# A nanobody interface with a DUF5615 domain-containing protein

The target is a DUF5615 domain-containing protein, possibly represented here by a single domain. Its site combines helical surface with nearby loops. The binder is a 125-residue nanobody, and both chains are numbered sequentially, without an antibody numbering scheme. All structures, and all judgements of whether a change strengthens, weakens or maintains binding, are computed rather than measured.

Target sequence: MKIVRYSELGNHVREEMKGARWILLHQDELQDALGALMFAELDGVLVAVDHRGSIPDDGLWRRAVHLLLVSSDLDADEIRLKTGITKVVAGDDTSLEEHLW

Starting nanobody: QVQLVESGGGSVQAGGSLRLSCVASGDTSSILFYGWFRQAPGKEREGVAALNSGGDRTYYADSVKGRFTVSLDNAKNTVYLQMNSLKPEDTALYYCAALPDSSDGYLFVKSNLYWGQGTQVTVSA

At the start, the binder's Phe33 and Phe37 flank target Met38, while its Arg45, Arg57 and Asp101 form salt bridges with target Glu41, Asp32 and Arg63, respectively. Each round applies one or two mutations to the incumbent, the best design so far, and compares the result with it.

## CDR3 and CDR1 beside the target helices

Round 1. If leucine 99 to isoleucine and serine 102 to arginine are introduced into the binder, binding is predicted to stay about the same. Ile99 sits more firmly against target Met38, and Arg102 keeps the backbone hydrogen bond to target Arg63. The pose shifts and loses its polar contacts with target Asp32, perhaps offsetting the added packing. Neither mutation is kept.

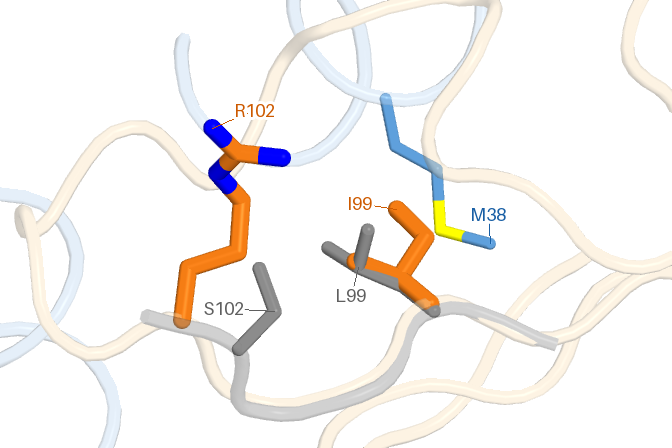
Leucine 99 to isoleucine and serine 102 to arginine near target Met38, with the old binder laid onto the new pose, old side chains gray, new ones orange and target residues blue. Each close-up shows one of several predicted models, with close polar atoms joined by dashes; a bond that most other predictions lack is treated as absent in the text.

Round 2. Proline 100 to valine leaves the nanobody a stronger predicted binder. Neither residue holds a steady target contact, so the effect is probably indirect: removing the proline ring may let CDR3 settle differently. In the shifted pose, binder Phe33 and Asn52 reach target Leu60 and binder Tyr106 meets target Gly44, while the polar contacts with target Asp32 disappear. This variant becomes the incumbent.

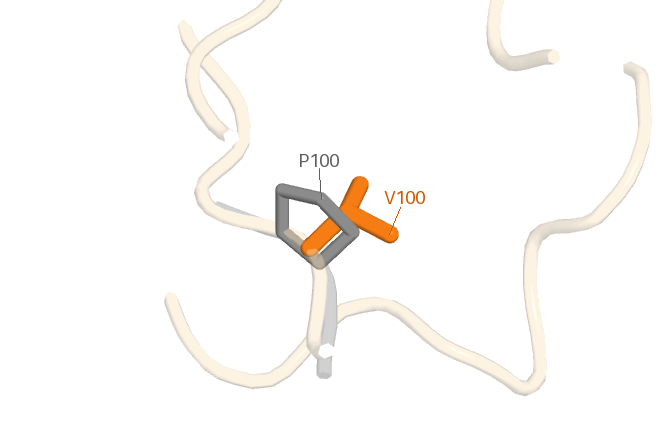
Proline 100 to valine, with the old binder laid onto the new pose and no target residue close enough to draw.

Round 3. Were the binder to take on phenylalanine 33 to tyrosine, the expected result would be a loss of binding. In CDR1, Phe33 lies against target Leu34, Met38 and Leu60. Tyrosine adds a hydrogen bond to the backbone of target Gln31 but gives up Leu60, as does binder Asn52. The polar bond apparently cannot replace that hydrophobic contact, and Phe33 stays.

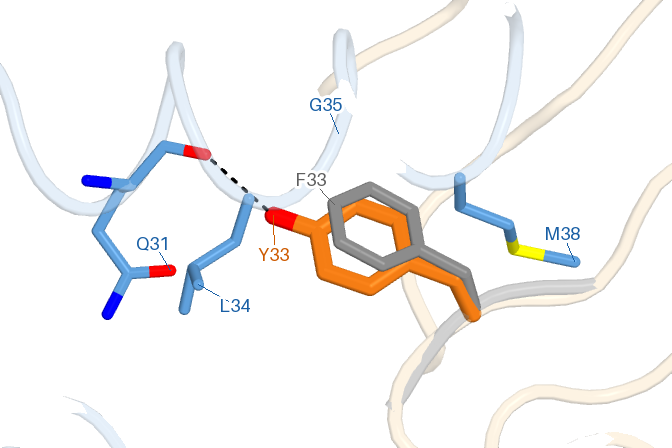
Phenylalanine 33 to tyrosine beside target Gln31, Leu34, Gly35 and Met38, with the old binder laid onto the new pose.

Round 4. Against the target, the variant with alanine 97 to isoleucine and tyrosine 106 to arginine is predicted to perform worse than the incumbent. Ile97 loses alanine's slight contact with target Met38. Tyr106 rests on target Gly44 and Leu46, whereas the flexible, charged arginine only grazes Gly44 and His66. Binder Phe37 and Leu99 also leave Met38. Either mutation could be responsible, and both are dropped.

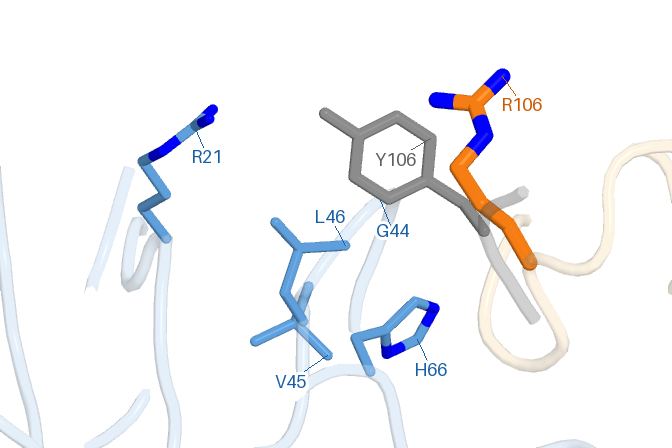
Tyrosine 106 to arginine near target Arg21, Gly44, Val45, Leu46 and His66.

Round 5. For phenylalanine 33 to histidine, predicted binding is lower. Like tyrosine, histidine hydrogen-bonds to the backbone of target Gln31 and retains Leu34 and Met38, but loses Leu60. The shared pattern suggests that this patch prefers a wholly nonpolar ring. The incumbent stands.

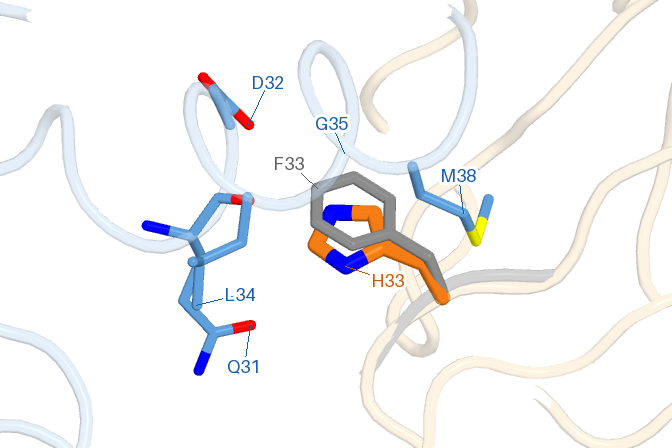
Phenylalanine 33 to histidine beside target Gln31, Asp32, Leu34, Gly35 and Met38, with the old binder laid onto the new pose.

## Target Arg63 and the neighbouring surface

Round 6. Predicted binding under aspartate 101 to glutamate is severely impaired. The salt bridge from this CDR3 position to target Arg63 survives, but binder Phe108 loses its backbone pairing with target Gly44, and binder Leu99 leaves target Met38. The extra methylene may displace the loop, which would make length important as well as charge. Glutamate is not kept.

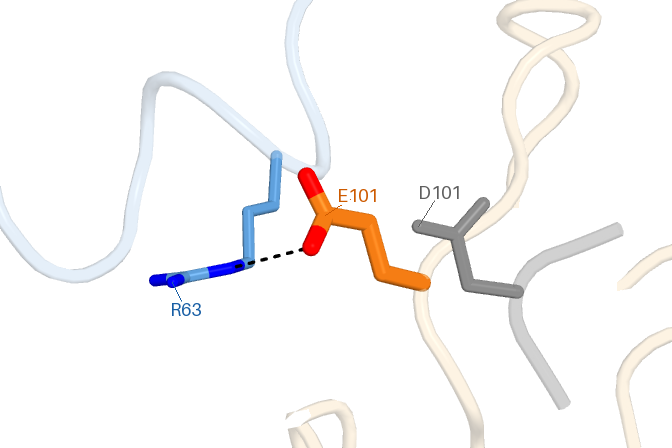
Aspartate 101 to glutamate beside target Arg63.

Round 7. If aspartate 101 to tryptophan is introduced, binding is expected to weaken sharply. The indole lies against target Arg63 but cannot form a salt bridge, and contacts with target Leu60, Met38 and Gly44 are lost elsewhere. Together with glutamate, this points to a need for a short acidic side chain. Asp101 stays.

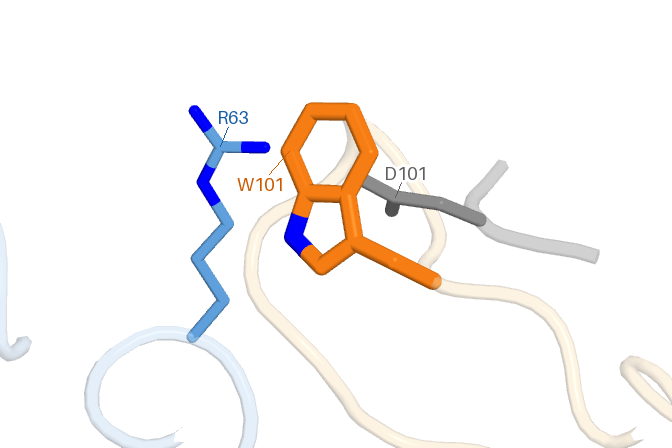
Aspartate 101 to tryptophan beside target Arg63.

Round 8. Phenylalanine 33 to aspartate with phenylalanine 108 to tryptophan leaves the nanobody a much weaker predicted binder. No reliable pose emerges, so the new contacts are unknown. In the incumbent, Phe108 nestles against target Leu37, Val47 and Ala64. Tryptophan might crowd that space, and aspartate brings charge to the nonpolar patch at position 33, but their effects cannot be separated. Both are dropped.

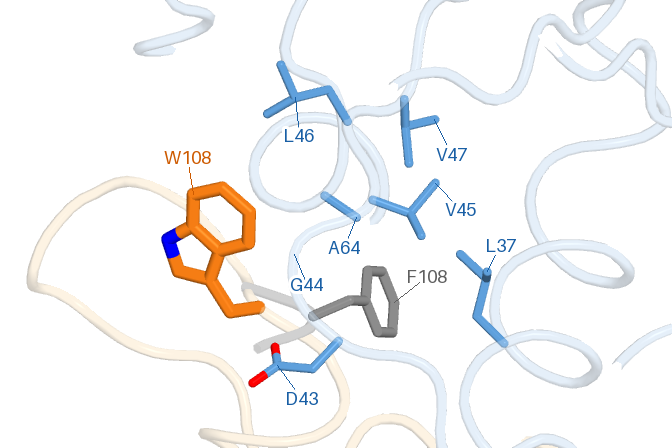
Phenylalanine 108 to tryptophan with target Leu37, Asp43, Gly44, Val45, Leu46, Val47 and Ala64.

Round 9. Were the binder to take on tyrosine 106 to glycine and lysine 110 to phenylalanine, the modelled result would be a loss of binding. Glycine has no side chain to cover target Gly44 and Leu46. Phe110 reaches target Leu37 but loses the backbone hydrogen bond that Lys110 makes to target Asp43. The pose also shifts, taking binder Phe33 off target Leu60. Either mutation may contribute, and neither is kept.

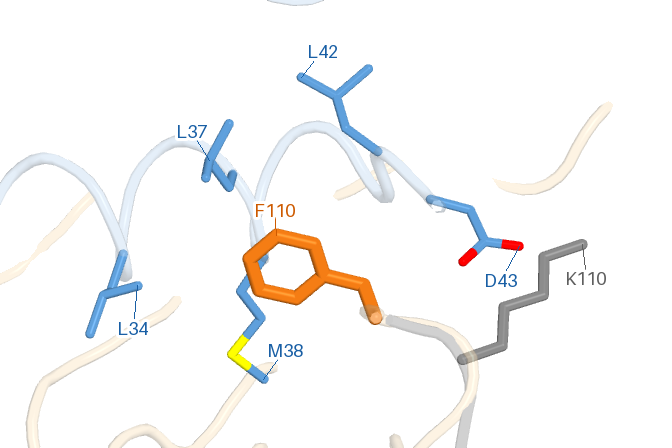
Lysine 110 to phenylalanine near target Leu34, Leu37, Met38, Leu42 and Asp43, with the old binder laid onto the new pose.

## The interface rim

Round 10. Against the target, the tyrosine 34 to tryptophan variant is predicted to perform on par with the incumbent. Either ring at this CDR1 position only brushes target Met38, so the added bulk seems to find little use. Binder Phe33 and Asn52 lose target Leu60 without an evident penalty, showing that this contact alone does not decide outcomes. Tyr34 stays.

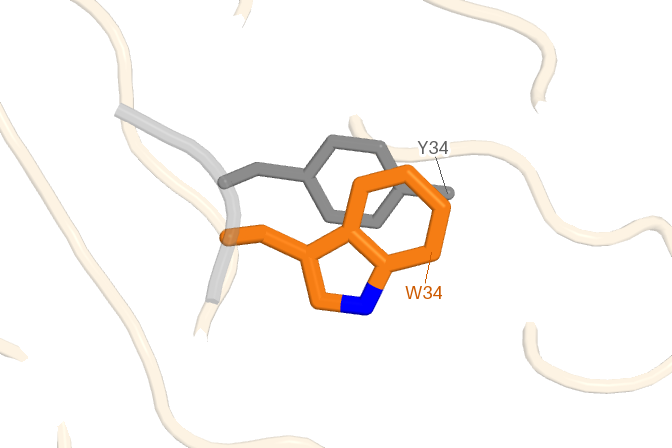
Tyrosine 34 to tryptophan, with no target residue close enough to draw.

Round 11. For glycine 55 to serine together with leucine 113 to isoleucine, predicted binding is higher. Ser55 in CDR2 comes just within reach of target Asp58, while Ile113 in CDR3 gives up leucine's faint contacts with target Met38 and Glu41. Elsewhere, binder Tyr59 gains target Gln31, and binder Phe108 trades target Val47 and Ala64 for Leu34 and Met38. This repacking may explain the gain, though neither mutation can be credited alone. Both join Val100 in the new incumbent.

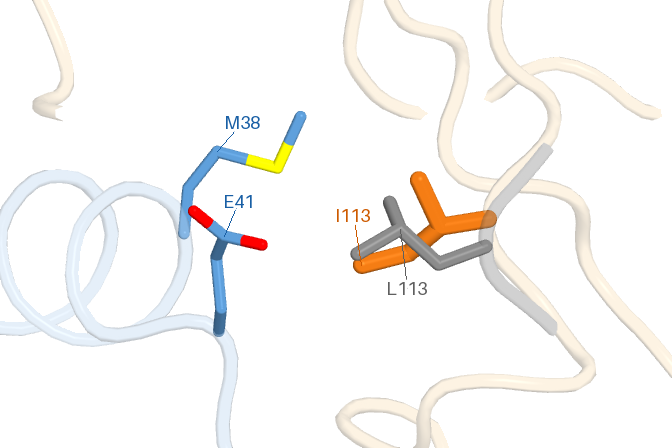
Leucine 113 to isoleucine near target Met38 and Glu41.

## The CDR loops around target Met38 and Gly44

Round 12. Modelled binding under phenylalanine 108 to serine is greatly impaired. Phe108 covers target Leu34, Leu37 and Met38 and pairs its backbone with target Gly44. Serine replaces all of this with a hydrogen bond to target Asp43, and the pose shifts. A small polar group apparently cannot stand in for the ring on this hydrophobic surface. Phe108 stays.

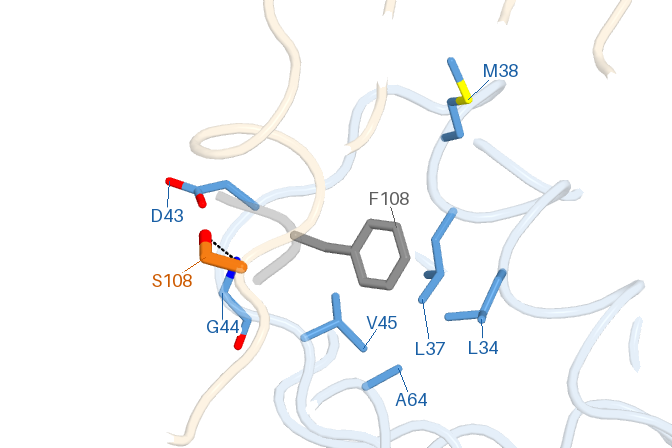
Phenylalanine 108 to serine with target Leu34, Leu37, Met38, Asp43, Gly44, Val45 and Ala64.

Round 13. If phenylalanine 33 to arginine and aspartate 101 to asparagine are introduced, binding is predicted to weaken greatly. The complex cannot be placed with confidence. Arginine would put charge against target Leu34, Met38 and Leu60, and asparagine would remove the charge pairing with target Arg63. Both are plausible causes, and both mutations are dropped.

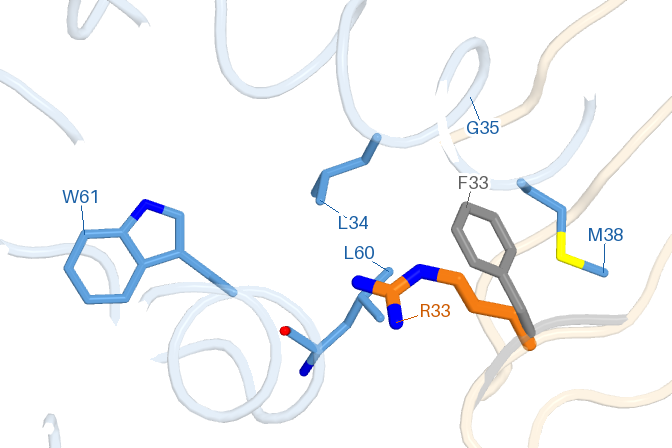
Phenylalanine 33 to arginine, with the variant laid onto the earlier design's pose beside target Leu34, Gly35, Met38, Leu60 and Trp61.

Round 14. Serine 29 to phenylalanine with aspartate 56 to glycine leaves the nanobody an equally good predicted binder. These CDR1 and CDR2 positions have no steady target contact before or after, which probably explains why such different chemistry is tolerated. The incumbent stands.

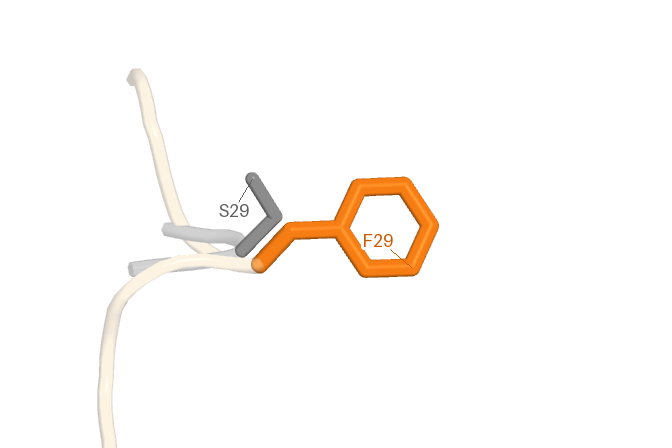
Serine 29 to phenylalanine, with no target residue close enough to draw.

Round 15. Were the binder to take on tyrosine 106 to aspartate, the expected result would be weaker binding. Tyr106 lies across target Gly44, Val45 and Leu46. Aspartate leaves that stretch and hydrogen-bonds to target His66. This single mutation supports what the arginine and glycine variants suggest: a broad ring suits this surface. Tyr106 stays.

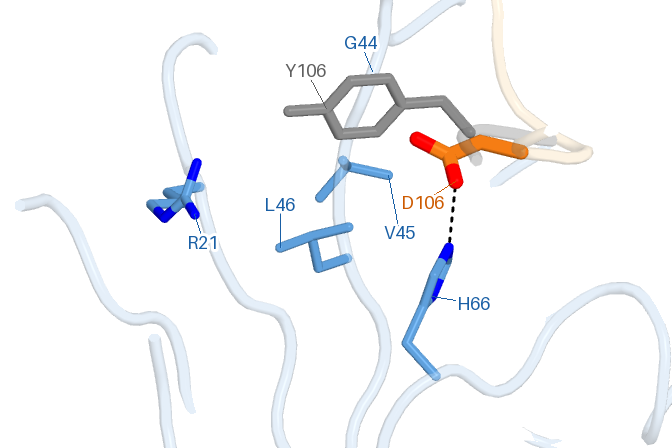
Tyrosine 106 to aspartate near target Arg21, Gly44, Val45, Leu46 and His66.

Round 16. Against the target, the variant with phenylalanine 33 to tyrosine and phenylalanine 108 to leucine is predicted to perform far worse than the incumbent. Tyr33 loses target Leu34 and Leu60. Leu108 keeps the backbone pairing with target Gly44 but no longer packs against Leu34, Leu37 or Met38. Tyr33 alone cost less in an earlier incumbent, so leucine probably adds to the loss. Neither is kept.

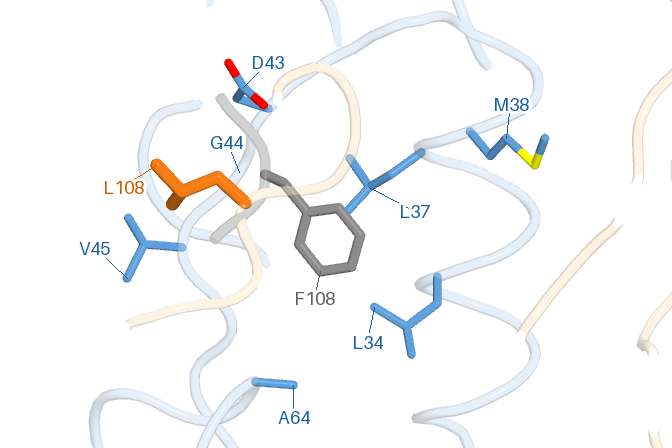
Phenylalanine 108 to leucine with target Leu34, Leu37, Met38, Asp43, Gly44, Val45 and Ala64.

## The whole interface

The best design carries glycine 55 to serine, proline 100 to valine and leucine 113 to isoleucine. It is predicted to bind far better than the start, with moderate confidence in the modelled interface.

Final nanobody: QVQLVESGGGSVQAGGSLRLSCVASGDTSSILFYGWFRQAPGKEREGVAALNSGSDRTYYADSVKGRFTVSLDNAKNTVYLQMNSLKPEDTALYYCAALVDSSDGYLFVKSNIYWGQGTQVTVSA

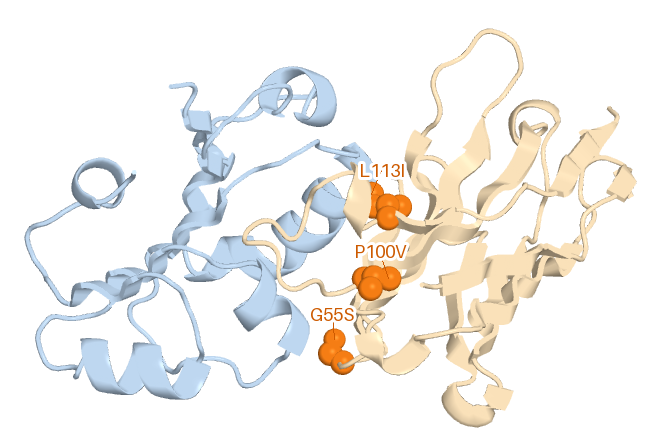
The whole final complex, with the target pale blue, the binder pale orange and side chains that differ from the start as orange spheres.

The predictions favor phenylalanine at binder positions 33 and 108, together covering target Leu34, Leu37, Met38 and Leu60. They favor a short acid, Asp101, opposite target Arg63, and a broad ring, Tyr106, over target Gly44 to Leu46. Binder Phe37, Arg45 and Tyr59 also contribute contacts, though they are not varied here.

The predictions disfavor polar substitutes for these rings, even when they add a hydrogen bond, as well as smaller side chains at 108 and longer ones at 101. The computed gains come from positions with little direct target contact, so the favored approach is to preserve the central side chains and vary the nearby loop residues that may help seat them.